Researcher: The target is the ribosomal processing cysteine protease Prp from Bacillales: MIQVTIYRNDNRITAFKLSGHADSGPYGYDLVCAGVSAVSIGTVNAVMTLCDADLQIEQGEDGGYLYVQIPTNAVDNIEQVQLLFEGMLVSLQSIESEYGEFIKIRTL

The starting nanobody, numbered sequentially, is: EVQLVESGGGVVQPGGSLRLSCAASGFTVSTAALYWYRQAAGIERELIASINGLGTTKYVDSVKGRFTISRDNSENTMYLQMNSLRAEDTGLYYCAAYALGPGSPLNELYWGQGTLVTVSS

Co-folded model of the target and the binder:
């Protein structure tokens, strides 16, 4: 089960966390893991490349963990960054709607 | 292997000009986020100019109107044109870029070794 946690403050995404996308699981799990990784890492790369945002990123050594924070004091393009991460969330929710046995999204 | 190599630093009088170059290998500068930092003695590096993957440029207030960041895709090189140089511009100038490193699909920030600019009479 891939666990996605979205952290919000004042209706803005301030961080997100992925866990449980390790290399073991039932049939179809690898496909969902690849899709979640493409959406999440692709969004992080787009934000860094397009929005000049200095994200704080923590990864686990085996790739089973990703934690990304949006610093409140360093984002000149906050609306563009929020749009990209809201787009990430929409994409992850589409995956969850079809593959809810492999992925669960929560907001804190 | 991602590498960034700065050149073009030197000694110049106040009011003079220099053009710094940052030759890149292991990635393409055309769509990358690229940066110039400078470091005066005893001070942390400061970001002074950037150009993002869309071509949008940004500058810190102290260099606006005097410095211009650009890139040349045919040479895979970023430039910093520095005009109207002042003594306070003295320092070690670094280029930086987000690029893909080995073993990770996540972009990482890479640094050059720096080139020295000295503005003095």
């Amino acid at each position: 089960m891939i666990q996605v946690t979205i952290y919000r403050n004042d209706n803005r995404i301030t961080a997100f966390k992925l866990s449980g996308h390790a290399d073991s699981g039932p049939y179809g799990y690898d496909l969902v893991c690849a899709g979640v990784s493409a959406v999440s890492i692709g969004t992080v790369n787009a934000v860094m490349t397009l929005c000049d945002a200095d994200l704080q990123i923590e990864q686990g050594e085996d790739g089973g963990y990703l934690y990304v924070q949006i610093p409140t004091n360093a984002v000149d393009n906050i609306e563009q960054v929020q749009l990209l991460f809201e787009g990430m969330l929409v994409s992850l929710q589409s995956i969850e709607s079809e593959y809810g046995e492999f992925i669960k999204i929560r907001t804190l | 292997e991602v590498q960034l190599v700065e050149s073009g630093g030197g000694v110049v009088q106040p009011g003079g000009s220099l053009r710094l170059s940052c030759a890149a290998s292991g990635f393409t500068v055309s769509t990358a986020a690229l940066y110039w930092y400078r470091q005066a003695a005893g001070i942390e590096r400061e970001l002074i100019a950037s150009i993002n993957g869309l071509g949008t440029t940004k500058y810190v207030d102290s260099v606006k109107g005097r410095f211009t960041i650009s890139r040349d895709n045919s040479e895979n090189t970023m430039y910093l044109q520095m005009n109207s140089l002042r003594a306070e511009d003295t320092g070690l100038y670094y280029c930086a870029a987000y690029a893909l490193g080995p073993g990770s699909p996540l972009n990482e920030l890479y640094w050059g070794q720096g080139t020295l600019v000295t503005v003095s009479s």

Modeller: Every structure and outcome here is a prediction, not a measurement.

Researcher: I need a binder at least as good as the starting one. Does N52R/G53D clear that bar?

Modeller: No, it is predicted to fall far short. In the binder's CDR2, N52 and G53 hydrogen-bond to the target backbone at L50 and T49, respectively. The mutant has no reliable pose, but larger, charged side chains may not fit so close to the target.

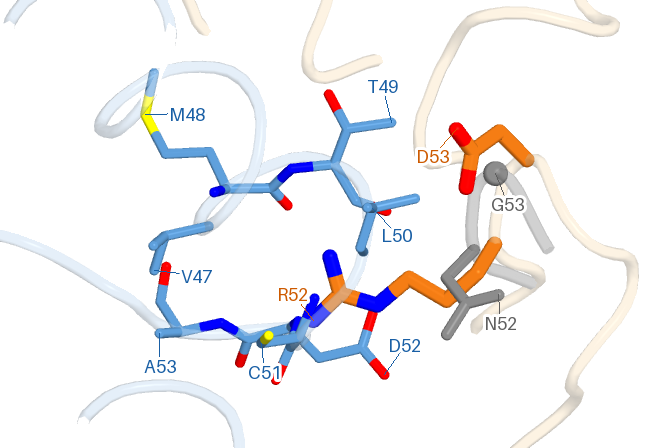
N52R/G53D is overlaid on the parent pose near target T49, L50 and D52, with old side chains gray, new ones orange and target residues blue. Only one of the repeated predictions is pictured each time, with dashes for its possible hydrogen bonds; the text follows the consensus of the predictions, so the two can differ.

Researcher: Evaluate the effect of S104L/N107V on affinity.

Modeller: No discernible effect is predicted, so the parent sequence stays. In CDR3, neither serine nor leucine at 104 makes lasting contact. Valine at 107 keeps the backbone hydrogen bond and packing with target N45 and adds contact with M48, without evident net benefit.

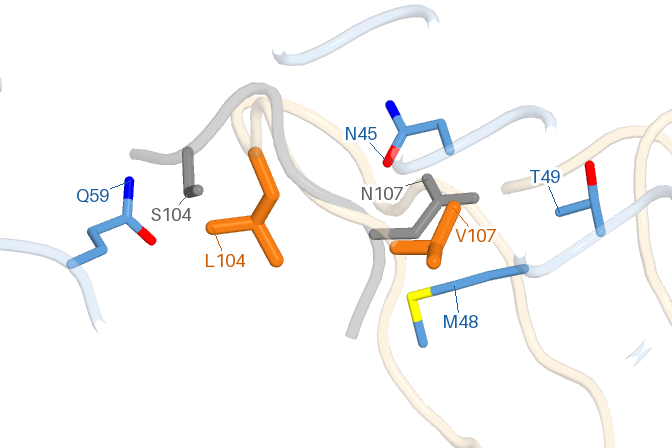
S104L/N107V is shown with target N45, M48, T49 and Q59.

Researcher: What happens to binding with N52D/N107H?

Modeller: Predicted binding deteriorates. The substitutions replace the asparagines that engage target L50 and N45, and the new contacts are uncertain. An aspartate at binder position 52 might be repelled by the target's own D52.

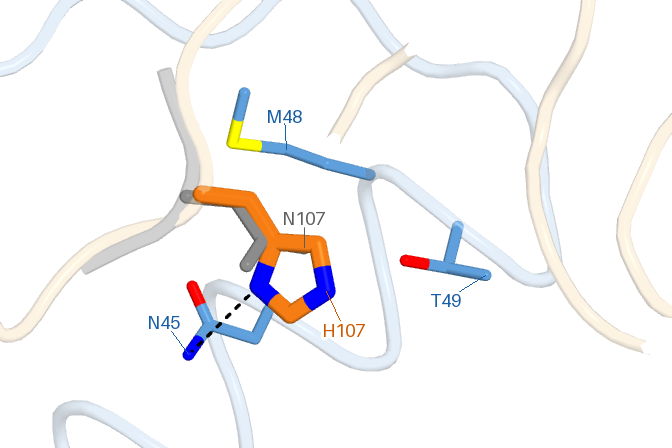
N107H is shown with target N45, M48 and T49.

Researcher: Is N52S/N107H enhancing, neutral or detrimental?

Modeller: Detrimental to predicted affinity, again without a dependable pose. Serine is uncharged but may be too short to reach the target's L50 backbone. Both mutants share N107H, however, so the histidine could be responsible.

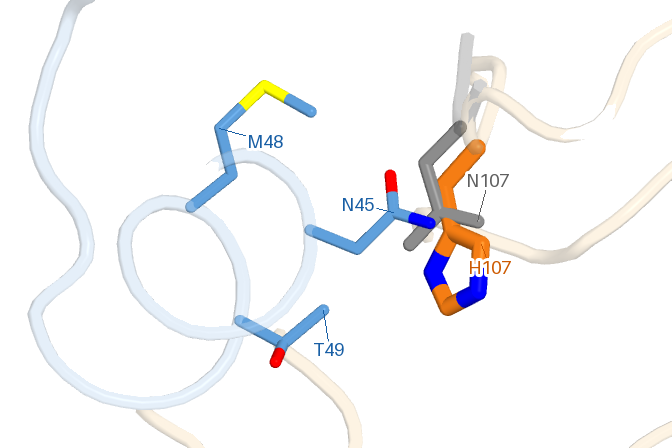
N107H in this mutant appears beside target N45, M48 and T49.

Researcher: Does Y35H/Y98K at least match the parent sequence?

Modeller: Yes, it is predicted to surpass it by far, and becomes the parent sequence. In CDR1, Y35 only grazes target M48 and D52, whereas histidine hydrogen-bonds to D52. In CDR3, Y98 rests on target M48, whereas lysine forms salt bridges with D52 and D54 and hydrogen-bonds to the backbone of D52 and A53.

Complementing this acidic loop plausibly outweighs the loss of backbone hydrogen bonds from binder P105 and N107 to target N45, though neither substitution can be credited alone.

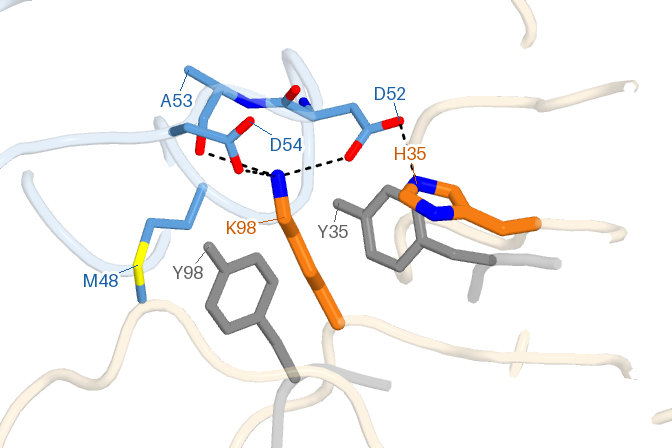
Y35H/Y98K is shown with target M48, D52, A53 and D54.

Researcher: How does H35N/N52Y affect affinity?

Modeller: Predicted affinity drops sharply, and the mutant cannot be placed reliably. Asparagine at 35 may not reach target D52 as histidine does, while tyrosine may crowd the spot where binder N52 nestles against target L50, C51 and D52.

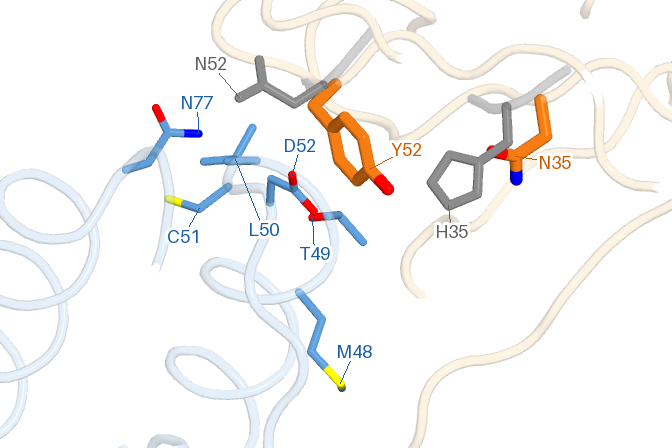
H35N/N52Y is shown with target L50, C51 and D52.

Researcher: What happens when the binder carries K98A/P105I?

Modeller: Binding is expected to deteriorate greatly. The pose is uncertain, but alanine cannot make the lysine's salt bridges. Replacing the proline, which lies against target V44, may also loosen CDR3.

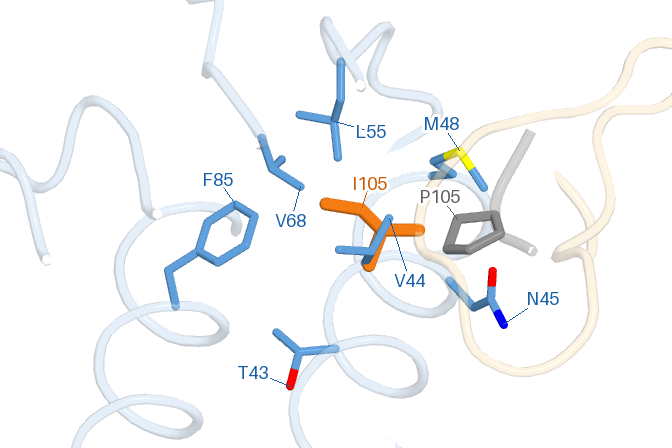
P105I is overlaid on the parent pose near target V44, N45 and M48.

Researcher: How would you classify N52R/K98A?

Modeller: Strongly detrimental in the prediction, with no trustworthy pose. The binder gives up the side chains that bond to target L50 and the acidic loop. Arginine preserves the net charge, which suggests that positive charge alone is insufficient.

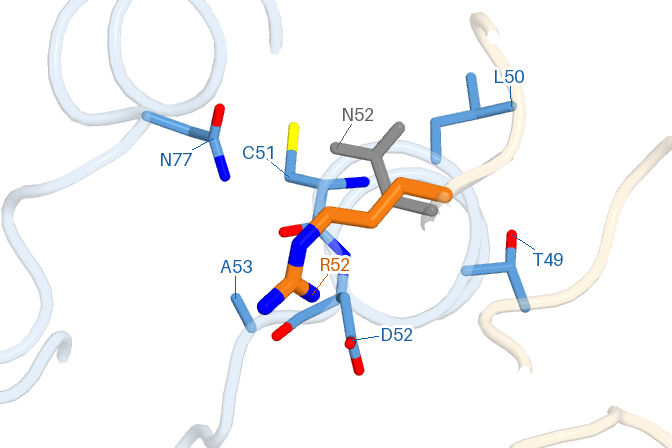
N52R is overlaid on the parent pose near target L50, C51 and D52.

Researcher: Is A33F/N107L at least as good as the parent sequence?

Modeller: No, it is predicted to fall short. In CDR1, A33 touches target T49 and D52, while phenylalanine touches only D52. Leucine at 107 keeps target M48 but trades contacts with D54 and L55 for packing and a backbone hydrogen bond with N45. Binder H35 loses its hold on target D52, perhaps because the added bulk shifts the binder.

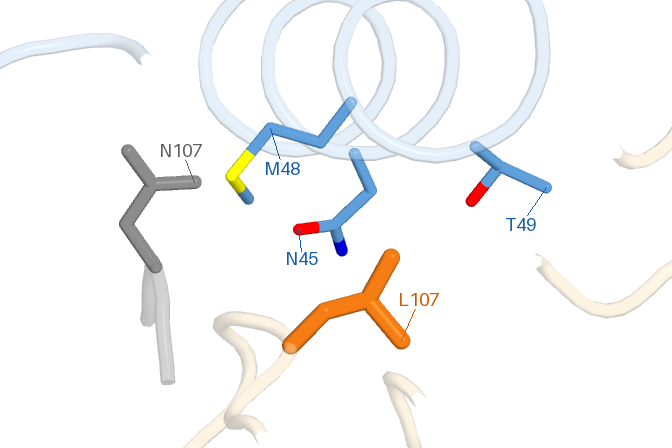
N107L is shown near target N45, M48 and T49, with the parent overlaid on the new pose.

Researcher: Evaluate the effect of G53N/P105L on affinity.

Modeller: Predicted affinity decreases steeply. In the parent sequence, the backbone of binder G53 hydrogen-bonds to that of target T49 and L50, and binder P105 rests against target V44. The mutant's contacts cannot be read with confidence. Any side chain at 53 may hinder that close approach, and leucine lacks the ring with which proline restrains the loop, so either substitution could be at fault.

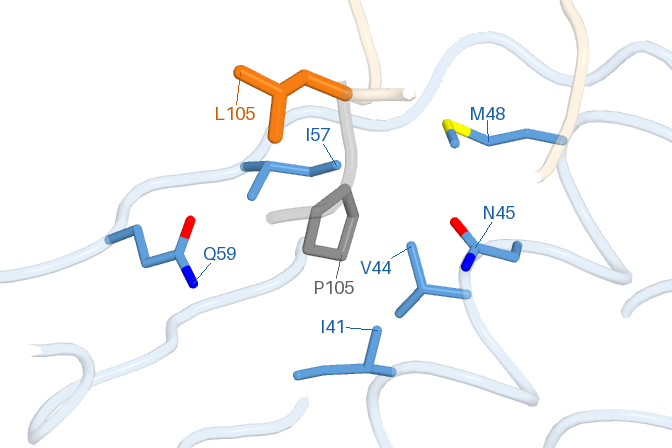
P105L is overlaid on the parent pose near target I41, V44 and N45.

Researcher: What happens to binding with L100P/N107V?

Modeller: Binding is predicted to improve, making this the parent sequence. In CDR3, proline at 100 gives up leucine's contacts with target N45 and T49. Valine at 107 leaves target D54 and L55 to sit against N45, M48 and T49, and binder positions 105 and 107 regain their backbone hydrogen bonds to N45. A compact hydrophobic residue may suit this helix, but N107V is neutral alongside S104L, so any benefit seems to depend on context.

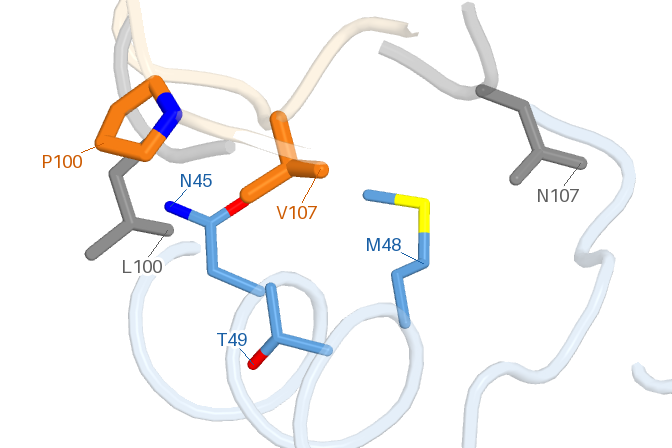
L100P/N107V is shown near target N45, M48 and T49, with the previous parent overlaid on the new pose.

Researcher: Is T31Y/H35F enhancing, neutral or detrimental?

Modeller: Detrimental to predicted affinity. In CDR1, T31 leans on target L50, whereas the larger tyrosine only brushes T49 and L50. Phenylalanine at 35 keeps an aromatic ring but has no nitrogen to hydrogen-bond with target D52, and makes no lasting contact. Binder N52 and K58 form new bonds to that aspartate, apparently without making up the loss.

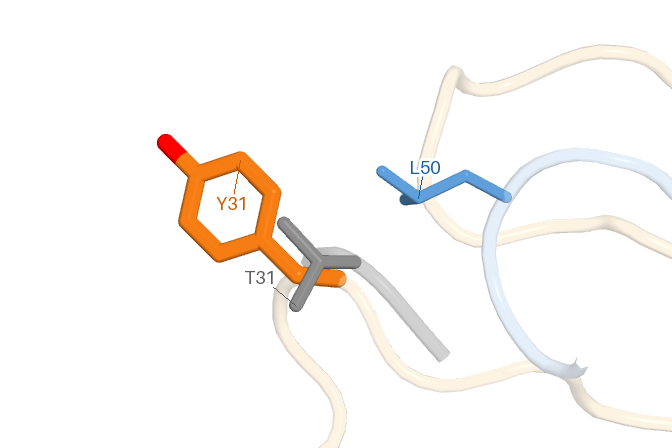
T31Y is shown with target L50.

Researcher: Does G53I/K98R clear the bar set by the parent sequence?

Modeller: No, it is predicted to miss by a wide margin. Isoleucine at 53 touches target T49 and L50 but loses glycine's backbone hydrogen bond to T49. Arginine at 98 keeps the salt bridge with target D54 and lies against M48, yet loses the bridge to D52 and the hydrogen bonds to the loop's backbone. Its broad, flat tip may fit there less well than lysine's compact one, though the isoleucine could also account for the decline.

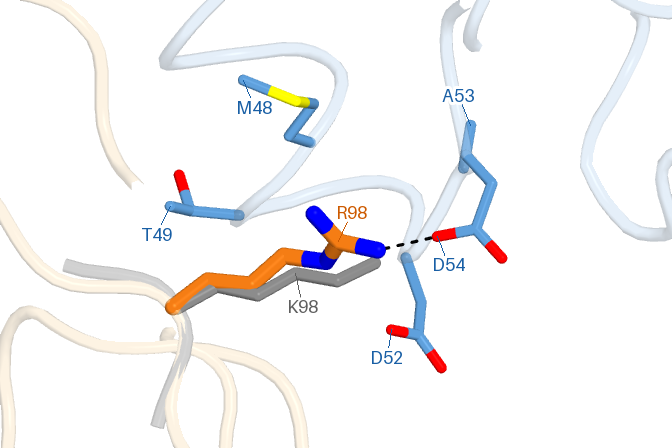
K98R is shown with target M48, D52, A53 and D54.

Researcher: How does K98F/P105H affect affinity?

Modeller: Modelled affinity falls sharply, and no reliable pose emerges. Phenylalanine offers the target's acidic loop neither a charge nor a side-chain hydrogen bond. Histidine at 105 may also disturb the backbone hydrogen bond that proline makes to target N45.

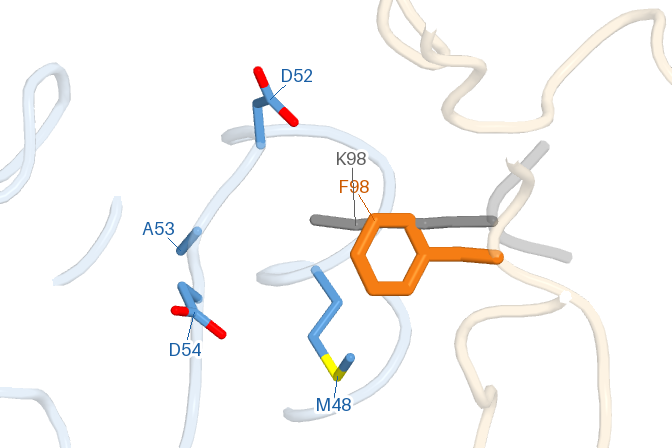
K98F is shown with target M48, D52, A53 and D54.

Researcher: What happens when the binder carries K58N/P100L?

Modeller: Predicted binding improves, and this becomes the parent sequence. In CDR2, K58 forms a salt bridge with target D76, while asparagine stays out of regular contact. Restoring leucine at 100 recovers packing against target N45, although binder L106 loses touch with target V44. The leucine may help, but these contacts do not readily explain a gain despite a lost salt bridge.

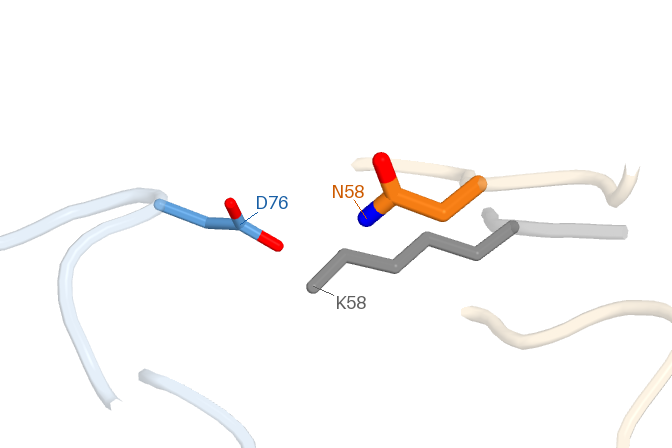
K58N is shown with target D76.

Researcher: How would you classify K98Y/V107Y?

Modeller: Strongly detrimental to predicted affinity. Tyrosine at 98 merely skims target M48, D52, A53 and D54, without any of lysine's salt bridges or hydrogen bonds. Tyrosine at 107 retains valine's interactions with target N45 and T49 but loses M48. Letting go of the acidic loop is the likelier cause, since every mutant that replaces K98 fares far worse, though each also carries a second substitution.

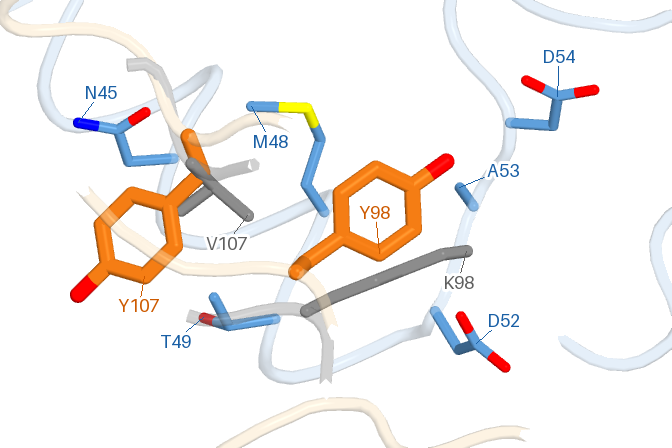
K98Y/V107Y is shown with target N45, M48, T49, D52, A53 and D54.

Researcher: Which design is best overall?

Modeller: The one carrying Y35H/K58N/Y98K/N107V, which has a confidently modelled interface and is predicted to bind far better than the start: EVQLVESGGGVVQPGGSLRLSCAASGFTVSTAALHWYRQAAGIERELIASINGLGTTNYVDSVKGRFTISRDNSENTMYLQMNSLRAEDTGLYYCAAKALGPGSPLVELYWGQGTLVTVSS

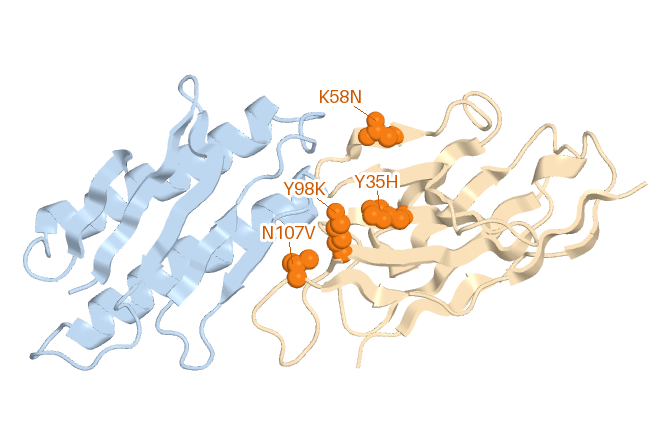
The whole complex is shown with the target pale blue, the binder pale orange and the Y35H/K58N/Y98K/N107V side chains as orange spheres.

Researcher: What does this target want from a binder?

Modeller: The predictions favor well-placed polar partners for the target's acidic loop: lysine at binder position 98 to bridge D52 and D54, and histidine at 35 to hydrogen-bond with D52. They favor asparagine at binder position 52 and glycine at 53 against the target backbone at L50 and T49, with the small A33 nearby. Along the target helix from I41 to T49, they favor nonpolar side chains in CDR3: L100, P105, L106 and a compact V107, with the backbones of 105 and 107 bonding to target N45. A salt bridge from binder position 58 appears dispensable.

They disfavor replacing K98 or H35, putting bulk or charge at binder positions 52 and 53, and, less certainly, replacing P105 or placing aromatic rings at 31 and 33. Because the substitutions come in pairs, each single-position preference remains an inference.